# Editing a minibinder against a staphylococcal transporter protein

The target is the cobalamin Fe3+-siderophores ABC transporter periplasmic protein from Staphylococcus.

Target sequence: MHLFLPKSLNEFKDKKYTNLGNPGQPDYDALAKTKPDVIFASFRQAHTKTLDEMKKAAPKAKIVFVSPDNDNYIKSIKHNTQNIGKIFNKEQQTDKLISKLDDKVNETKKSINNDRVLFLNVDDKGIKAFADSGRFGGFLNKDLGIKHADPKMKANSSGILVSNEYLEKLNPDKIFVIDRTKDLKQDKQHIPQTLKNPVIKNVKAIKQNDVTPFESNAWFFGEGGINLTIEQLNNIQQAYKK

Starting minibinder: MKKSKSAESKNVRATLTAEEKDGIVTLTLKIETGDSVYIFTEEFPDEDVDGLDELISEGMRLANIFVDVLS

This is the structural model for those sequences.
Amino acid sequence: MHLFLPKSLNEFKDKKYTNLGNPGQPDYDALAKTKPDVIFASFRQAHTKTLDEMKKAAPKAKIVFVSPDNDNYIKSIKHNTQNIGKIFNKEQQTDKLISKLDDKVNETKKSINNDRVLFLNVDDKGIKAFADSGRFGGFLNKDLGIKHADPKMKANSSGILVSNEYLEKLNPDKIFVIDRTKDLKQDKQHIPQTLKNPVIKNVKAIKQNDVTPFESNAWFFGEGGINLTIEQLNNIQQAYKK
Amino acid sequence: MKKSKSAESKNVRATLTAEEKDGIVTLTLKIETGDSVYIFTEEFPDEDVDGLDELISEGMRLANIFVDVLS
Repeated sequence: MHLFLPKSLNEFKDKKYTNLGNPGQPDYDALAKTKPDVIFASFRQAHTKTLDEMKKAAPKAKIVFVSPDNDNYIKSIKHNTQNIGKIFNKEQQTDKLISKLDDKVNETKKSINNDRVLFLNVDDKGIKAFADSGRFGGFLNKDLGIKHADPKMKANSSGILVSNEYLEKLNPDKIFVIDRTKDLKQDKQHIPQTLKNPVIKNVKAIKQNDVTPFESNAWFFGEGGINLTIEQLNNIQQAYKK
Repeated sequence: MKKSKSAESKNVRATLTAEEKDGIVTLTLKIETGDSVYIFTEEFPDEDVDGLDELISEGMRLANIFVDVLS
């Protein structure tokens, strides 16, 4: 079985690791010419139409999904880890990781209450909120059962830019927030300055100090991994313990 | 323009680098174990990239799995 994995820097120049072109419009002629044994597919290539065209171009290749499925997040990250574990003959290690994840999911669900929660990403463009489905919402709201403060919000993979007035009117009980304005070098346990303004000071979550900062490494860059998902579950559990 | 992110556990280090040059964004994932180096590369037109942090976050989803499995 040939893998699309270079073993050395010299293998990187071997065009077995073919550029598939634009996300959503892969170079199927290059894929058919390469004839890979294994294709690692992201969410950009996992779209149903794209997947069918990849199978036509390389019918003998095993397609390995590496992005989470936000409709079945926990199940998908277990499945992706199992698949890579099989490729590297690490099945016993991945089985232990999956058992640990299952235990942590069950433990975390017991801590969750009916607080109306909003998940935010704060960056240089402002405050972006995430819906009860899609990125983050599939995990937080669909899999874990956390109650979303605005269940009518439409999902967007980059989040939806929201105003302070929206936050005031919505009045969530609890806020989870990633602060990306000061990446990597800041105190990871502080609340973003963007949320310390007079317009939202009477929002229930703000007033009651029920705003939990989440680290970018674990949350924005930590998707797909079981150990980092266990860390995320720890963060959620702590946020409900006050 | 260039950004990098790393994840590591024990003897495994995964580094994702996104570099924009001449209208092309190159995403490189390097995975270093005790006895192997794995390198993945992918190129995108810059108009297809919402931002380097977002692209890096997508690549980290693979990196995080390798760190879990190989460490």

Nothing here is measured in a lab: all structures and outcomes are computed predictions.

## The helix end and the strands

Q: The first mutant applies Y38R and F66D to the starting binder, our initial template. Y38 rests against target F88, and F66 against target F40, I84 and F88. Quick sanity check: predicted gain, loss, or wash?

A: A large loss, with no reliable placement on the target. Both edits bring charge to a hydrophobic patch, which probably tolerates it poorly, though their effects cannot be separated.

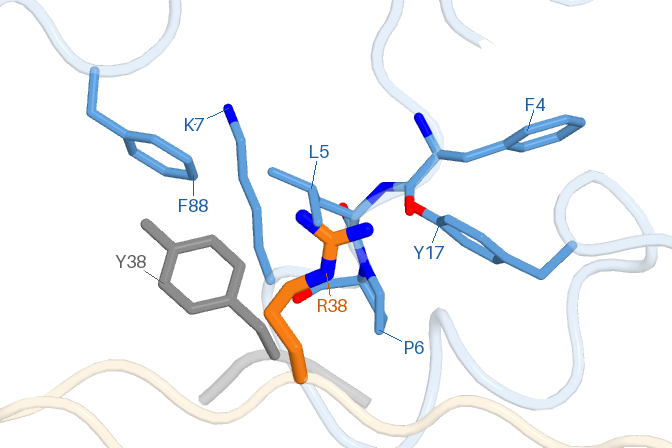
Y38R near target L5, Y17 and F88, with the old side chain gray, the new one orange and target residues blue. The close-ups each come from a single predicted structure, whose polar contacts are dashed; only those that persist from model to model count as bonds in the text.

Q: K5L replaces a strand lysine touching target L184 and F221, while V69K replaces a helix valine nestled among target I84, G85, K90 and T94. In which direction does predicted affinity shift?

A: Sharply downward, and the complex cannot be modelled with confidence. A long, cationic side chain plausibly misfits the valine's niche beside target K90, but K5L may contribute.

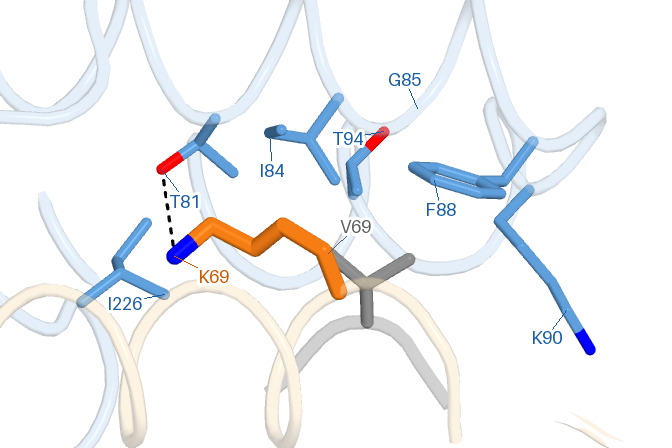
V69K among target I84, G85, F88, K90 and T94.

## The loop and the middle of the interface

Q: D48P alters a loop residue whose backbone hydrogen-bonds to target R44. E54A removes a glutamate paired with target R135. Is this mutant expected to hold on more tightly?

A: Seemingly not; its grip loosens. Neither new residue keeps a lasting contact, although binder S57 gains hydrogen bonds to target R135 and the F220 backbone. Losing the original polar links may explain the drop: alanine cannot form a salt bridge, and proline constrains the backbone.

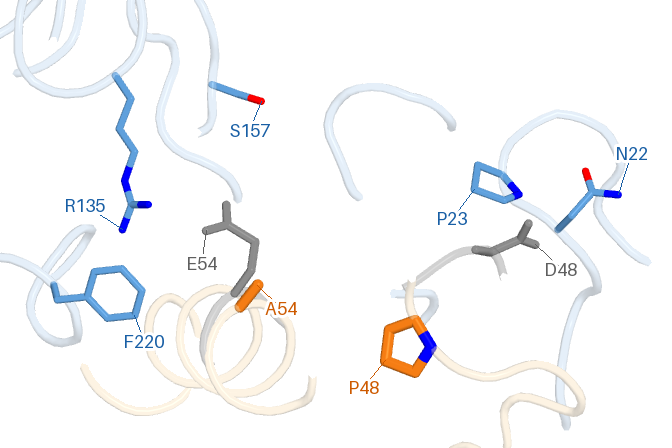
E54A and D48P near target N22, P23, R135 and F220.

Q: F40A and E42Q lie on one binder strand, where F40 leans on target L5 and E42 grazes target Q45. Would the mutant be predicted to bind differently from the template?

A: Yes, more strongly, so it becomes the template. A40 brushes target L3, Q42 hydrogen-bonds to the backbone of target H2, and binder Y38 gains packing and a hydrogen bond with target L9. Less bulk and a neutral amide may let the target's N-terminal segment settle along this strand, but neither edit is tested alone.

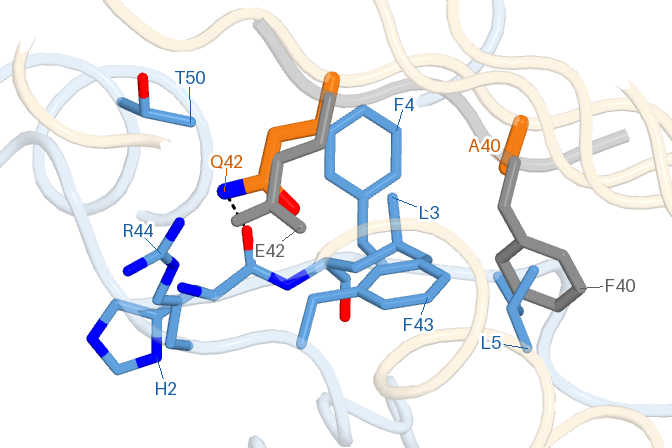
E42Q and F40A beside target H2, L3, F4 and L5.

Q: P45S changes a proline that now has no stable partner. R61Y replaces an arginine that touches target P68 and salt-bridges to target E223, but sits near the like-charged target R135. Does the pair sacrifice predicted binding strength?

A: No, strength is roughly preserved, and the template stays. S45 finds no partner either. Y61 spreads over target V66, S67, P68, I77, E223 and G224 and hydrogen-bonds to target N80. Broader packing and relief from repulsion may offset the lost salt bridge.

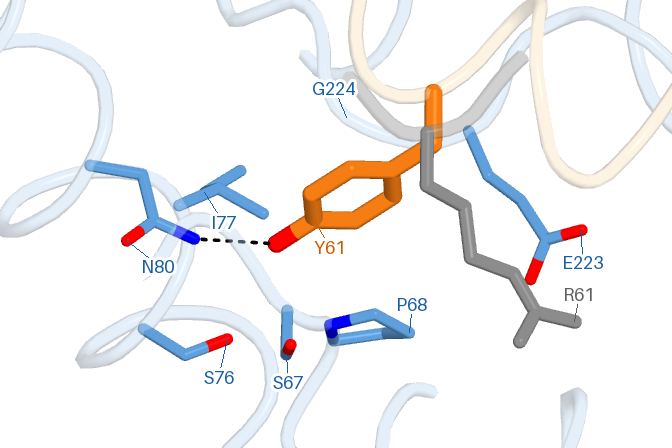
R61Y with target P68, I77, N80 and E223.

## Around the binder's C-terminus

Q: Consider L62Q with D68G. L62 touches target F40. D68 lies against target L97 and hydrogen-bonds to target Q93, I226 and N227, including backbone groups of the latter two. Is the forecast a gain, loss, or wash?

A: A large loss, leaving no trustworthy binding geometry. Glycine has no carboxylate to accept hydrogen bonds and can destabilize a helix, while glutamine makes a hydrophobic contact polar. Either could be responsible.

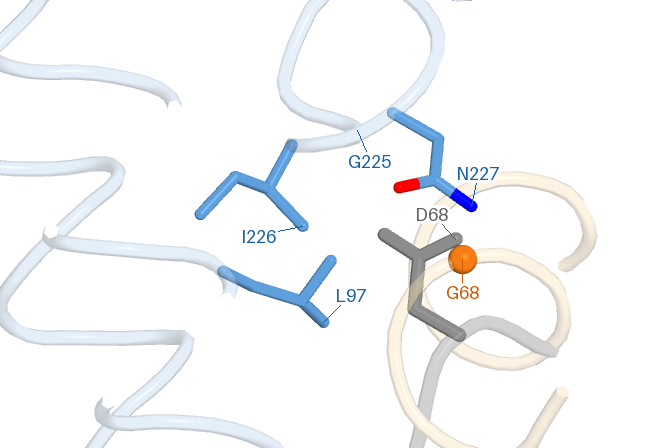
D68G beside target L97, G225, I226 and N227.

Q: Q42N shortens the side chain at the position bonded to target H2's backbone. S71I changes the terminal serine, whose backbone bonds to target Q93. Which way does predicted affinity move?

A: Steeply downward. N42 only skims target M1 and H2, while I71 leans on target Q93 and bonds through its backbone to target K90. The binder shifts, and its N64 loses links to target E223 and L228. Asparagine's shorter reach or isoleucine's bulk may drive the rearrangement.

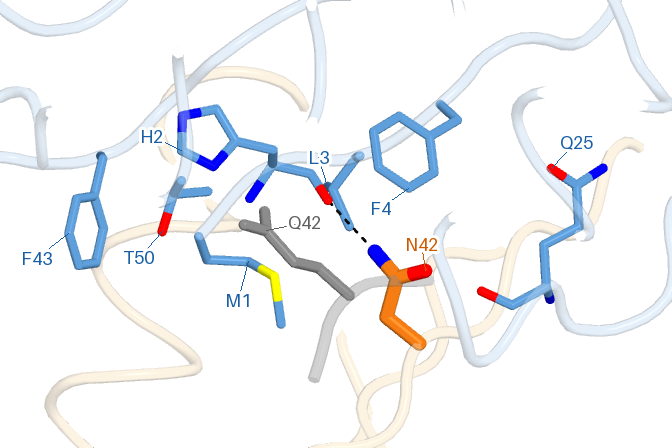
Q42N near target M1, H2, L3 and F4.

## The start of the helix and the neighboring sheet

Q: L16F enlarges a strand residue with no persistent target contact. E54D shortens the glutamate that pairs with target R135 and touches target F220. Does the modelled mutant grip more tightly?

A: Seemingly not; it holds more loosely. F16 reaches target M1, but D54 loses the salt bridge and only grazes target F220. As with E54A, the result suggests that glutamate's reach matters, although both mutants carry another edit.

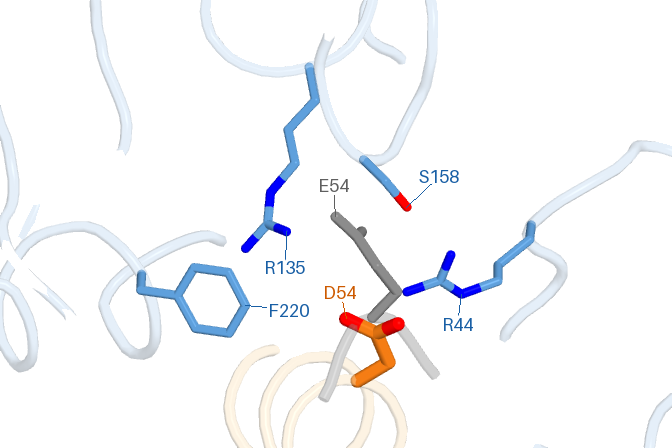
E54D with target R44, R135 and F220.

Q: L27M alters a strand leucine without a regular partner, and S57L enlarges a serine lying against target F220 and F221. Would predicted binding differ from the template's?

A: Yes, it is weaker. M27 brushes target M1 and L57 still meets both rings, but the binder shifts and its D53 loses target R180 and F221. Leucine suits aromatic neighbors chemically, so crowding is a plausible cause.

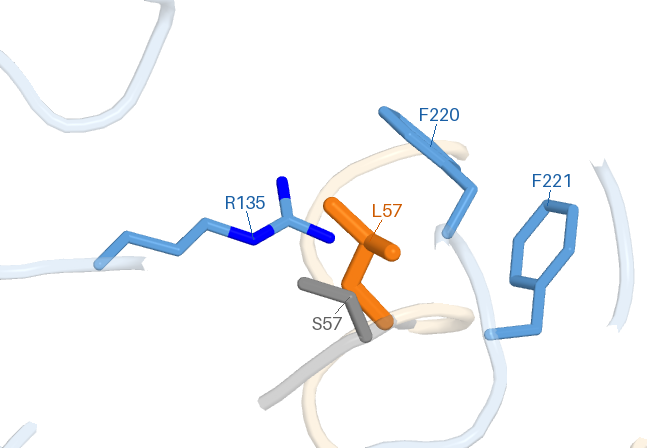
S57L beside target R135, F220 and F221.

Q: L16A trims the leucine that lacks a lasting contact. D53E lengthens an aspartate that salt-bridges to target R180 and touches target F221. Do these edits cost predicted strength?

A: No, it stays about level, and the template is retained. A16 has no steady partner, while E53 keeps the salt bridge and trades target F221 for L184. Either acid apparently serves here.

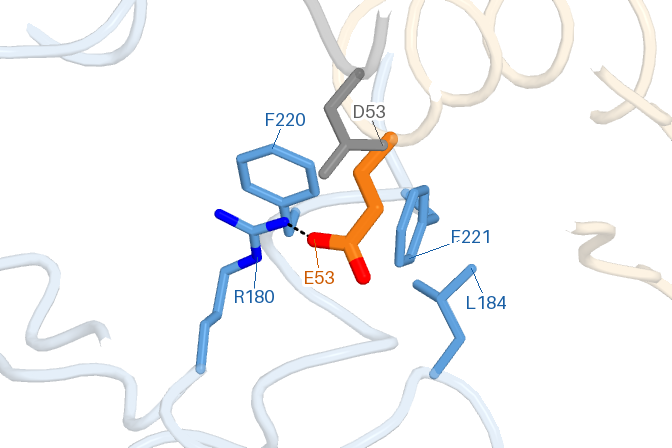
D53E with target R180, L184, F220 and F221.

Q: K5H replaces the lysine, which now hydrogen-bonds to target N217 and touches target F221. I39T changes a strand isoleucine that grazes target Y17. What is predicted: gain, loss, or wash?

A: A gain, and this mutant becomes the template. H5 rests against target N217 and F221, while T39 forms a backbone-to-backbone hydrogen bond with target Y17. Binder Y38 gives up its bond to target L9. Threonine favors strands and may encourage the pairing, though histidine could equally supply the benefit.

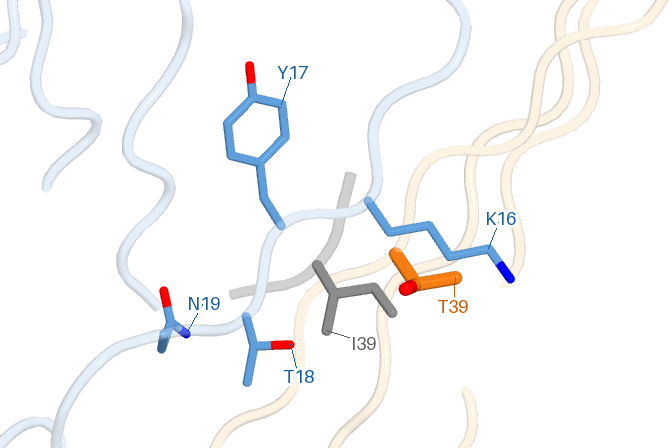
I39T alongside target K16, Y17, T18 and N19.

## Loops and the helix face

Q: D48W changes the loop residue whose backbone bonds to target R44. D68T replaces the aspartate bonded to target Q93, I226 and N227. Does predicted affinity rise, fall or hold?

A: It falls a long way. W48 keeps the backbone bond and adds contact with target N22, P23 and G24, but T68 only brushes target Q93, L97 and N227. The lost hydrogen-bond network probably outweighs anything tryptophan adds.

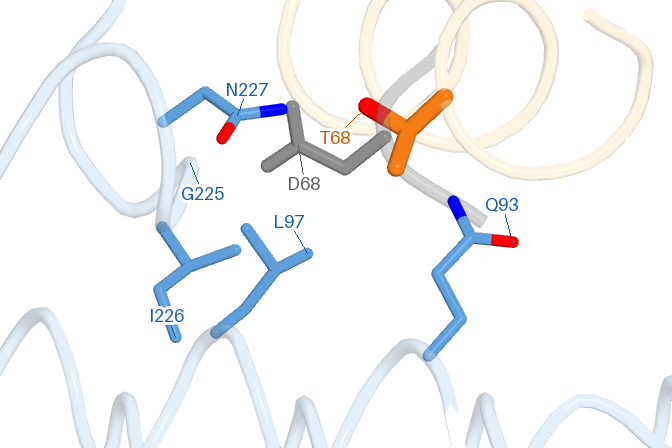
D68T near target Q93, L97, I226 and N227.

Q: D35R reverses the charge of a loop residue with no stable contact. R61K replaces the arginine that touches target P68 and pairs with target E223. Is a tighter hold predicted?

A: Seemingly not; the grip stays similar, so the template stands. R35 remains unengaged. K61 touches target P68 and E223, with neither the salt bridge nor the close approach to target R135. Together with R61Y, this suggests that the salt bridge is dispensable.

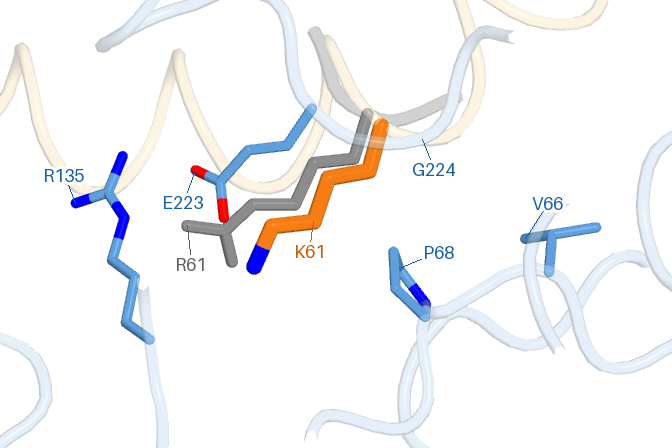
R61K with target P68, R135 and E223.

Q: L16F returns, with L16 now grazing target M1. It accompanies F66W, which enlarges the ring set against target F40, I84 and F88. Would this mutant be expected to bind differently?

A: Yes, far more weakly, and no dependable complex emerges. Tryptophan may be too large for the pocket. L16F earlier accompanied a milder drop, which points toward F66W without isolating it.

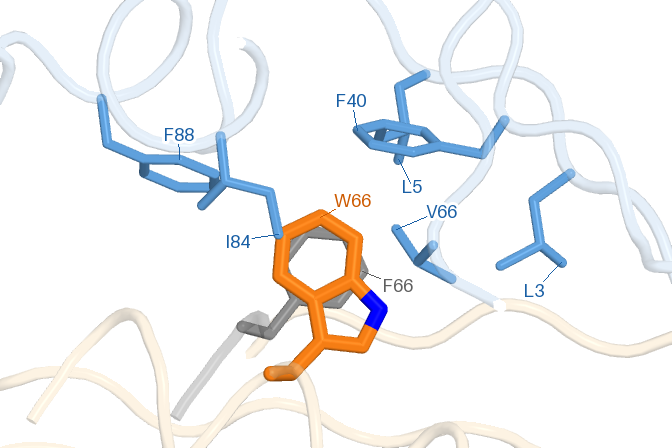
F66W among target L3, L5, F40, I84 and F88.

Q: D35E lengthens the unengaged loop aspartate, and D68T again replaces the residue bonded to target Q93, I226 and N227. Is predicted strength sacrificed?

A: Yes, heavily. E35 makes no lasting contact, and T68 retains only a hydrogen bond to target N227. Since D68T accompanies large losses with different partner edits, it is the likely cause: a short, neutral side chain seems unable to replace the carboxylate.

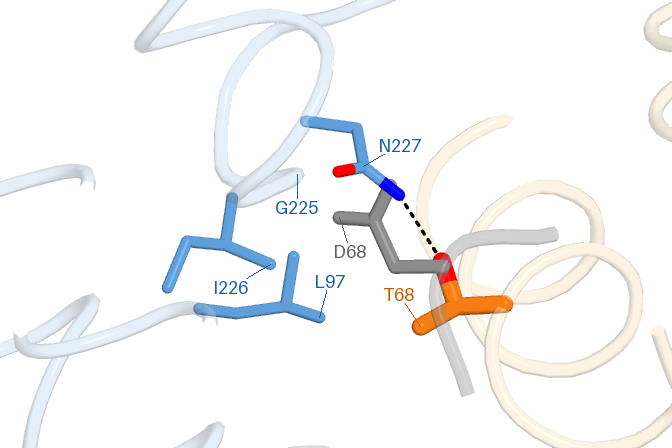
D68T with target L97, G225, I226 and N227.

## What the target wants

The best design carries F40A, E42Q, K5H and I39T. It is predicted to bind better than the start, with a confidently modelled interface.

Final sequence: MKKSHSAESKNVRATLTAEEKDGIVTLTLKIETGDSVYTATQEFPDEDVDGLDELISEGMRLANIFVDVLS

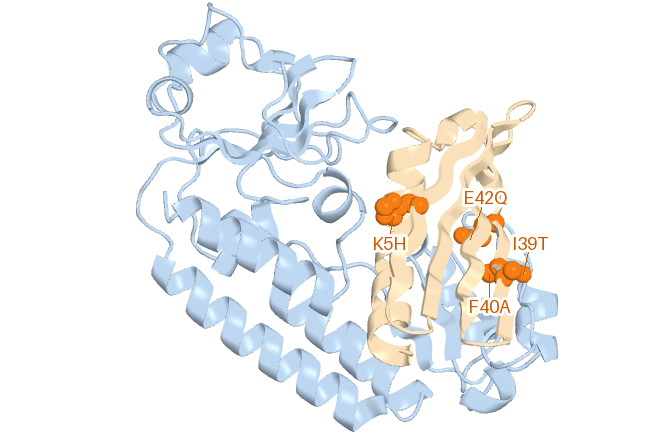
The final complex, with the target pale blue, the binder pale orange and side chains that differ from the start as orange spheres.

Because edits come in pairs, single-position preferences are inferences. The predictions most clearly favor keeping binder D68, whose carboxylate suits the backbone around target I226 and N227. Nearby, they favor hydrophobic side chains of the original size at binder 62, 65, 66 and 69, facing a surface that includes target F40, V66, I84 and F88. Charge at 66 or 69, tryptophan at 66, and glycine or threonine at 68 are best avoided.

Around target R180, F220 and F221, the predictions favor either acid at binder 53, glutamate at 54, a small residue at 57, and histidine at 5. Binder 61 accepts arginine, lysine or tyrosine, and 35 and 45 appear permissive.

Along the binder's strand, they favor threonine at 39 for backbone pairing with target Y17, with small A40 and neutral Q42 beside the target's N-terminus. Added bulk deserves caution, since new contacts often accompany weaker predicted binding when existing hydrogen bonds or salt bridges are lost.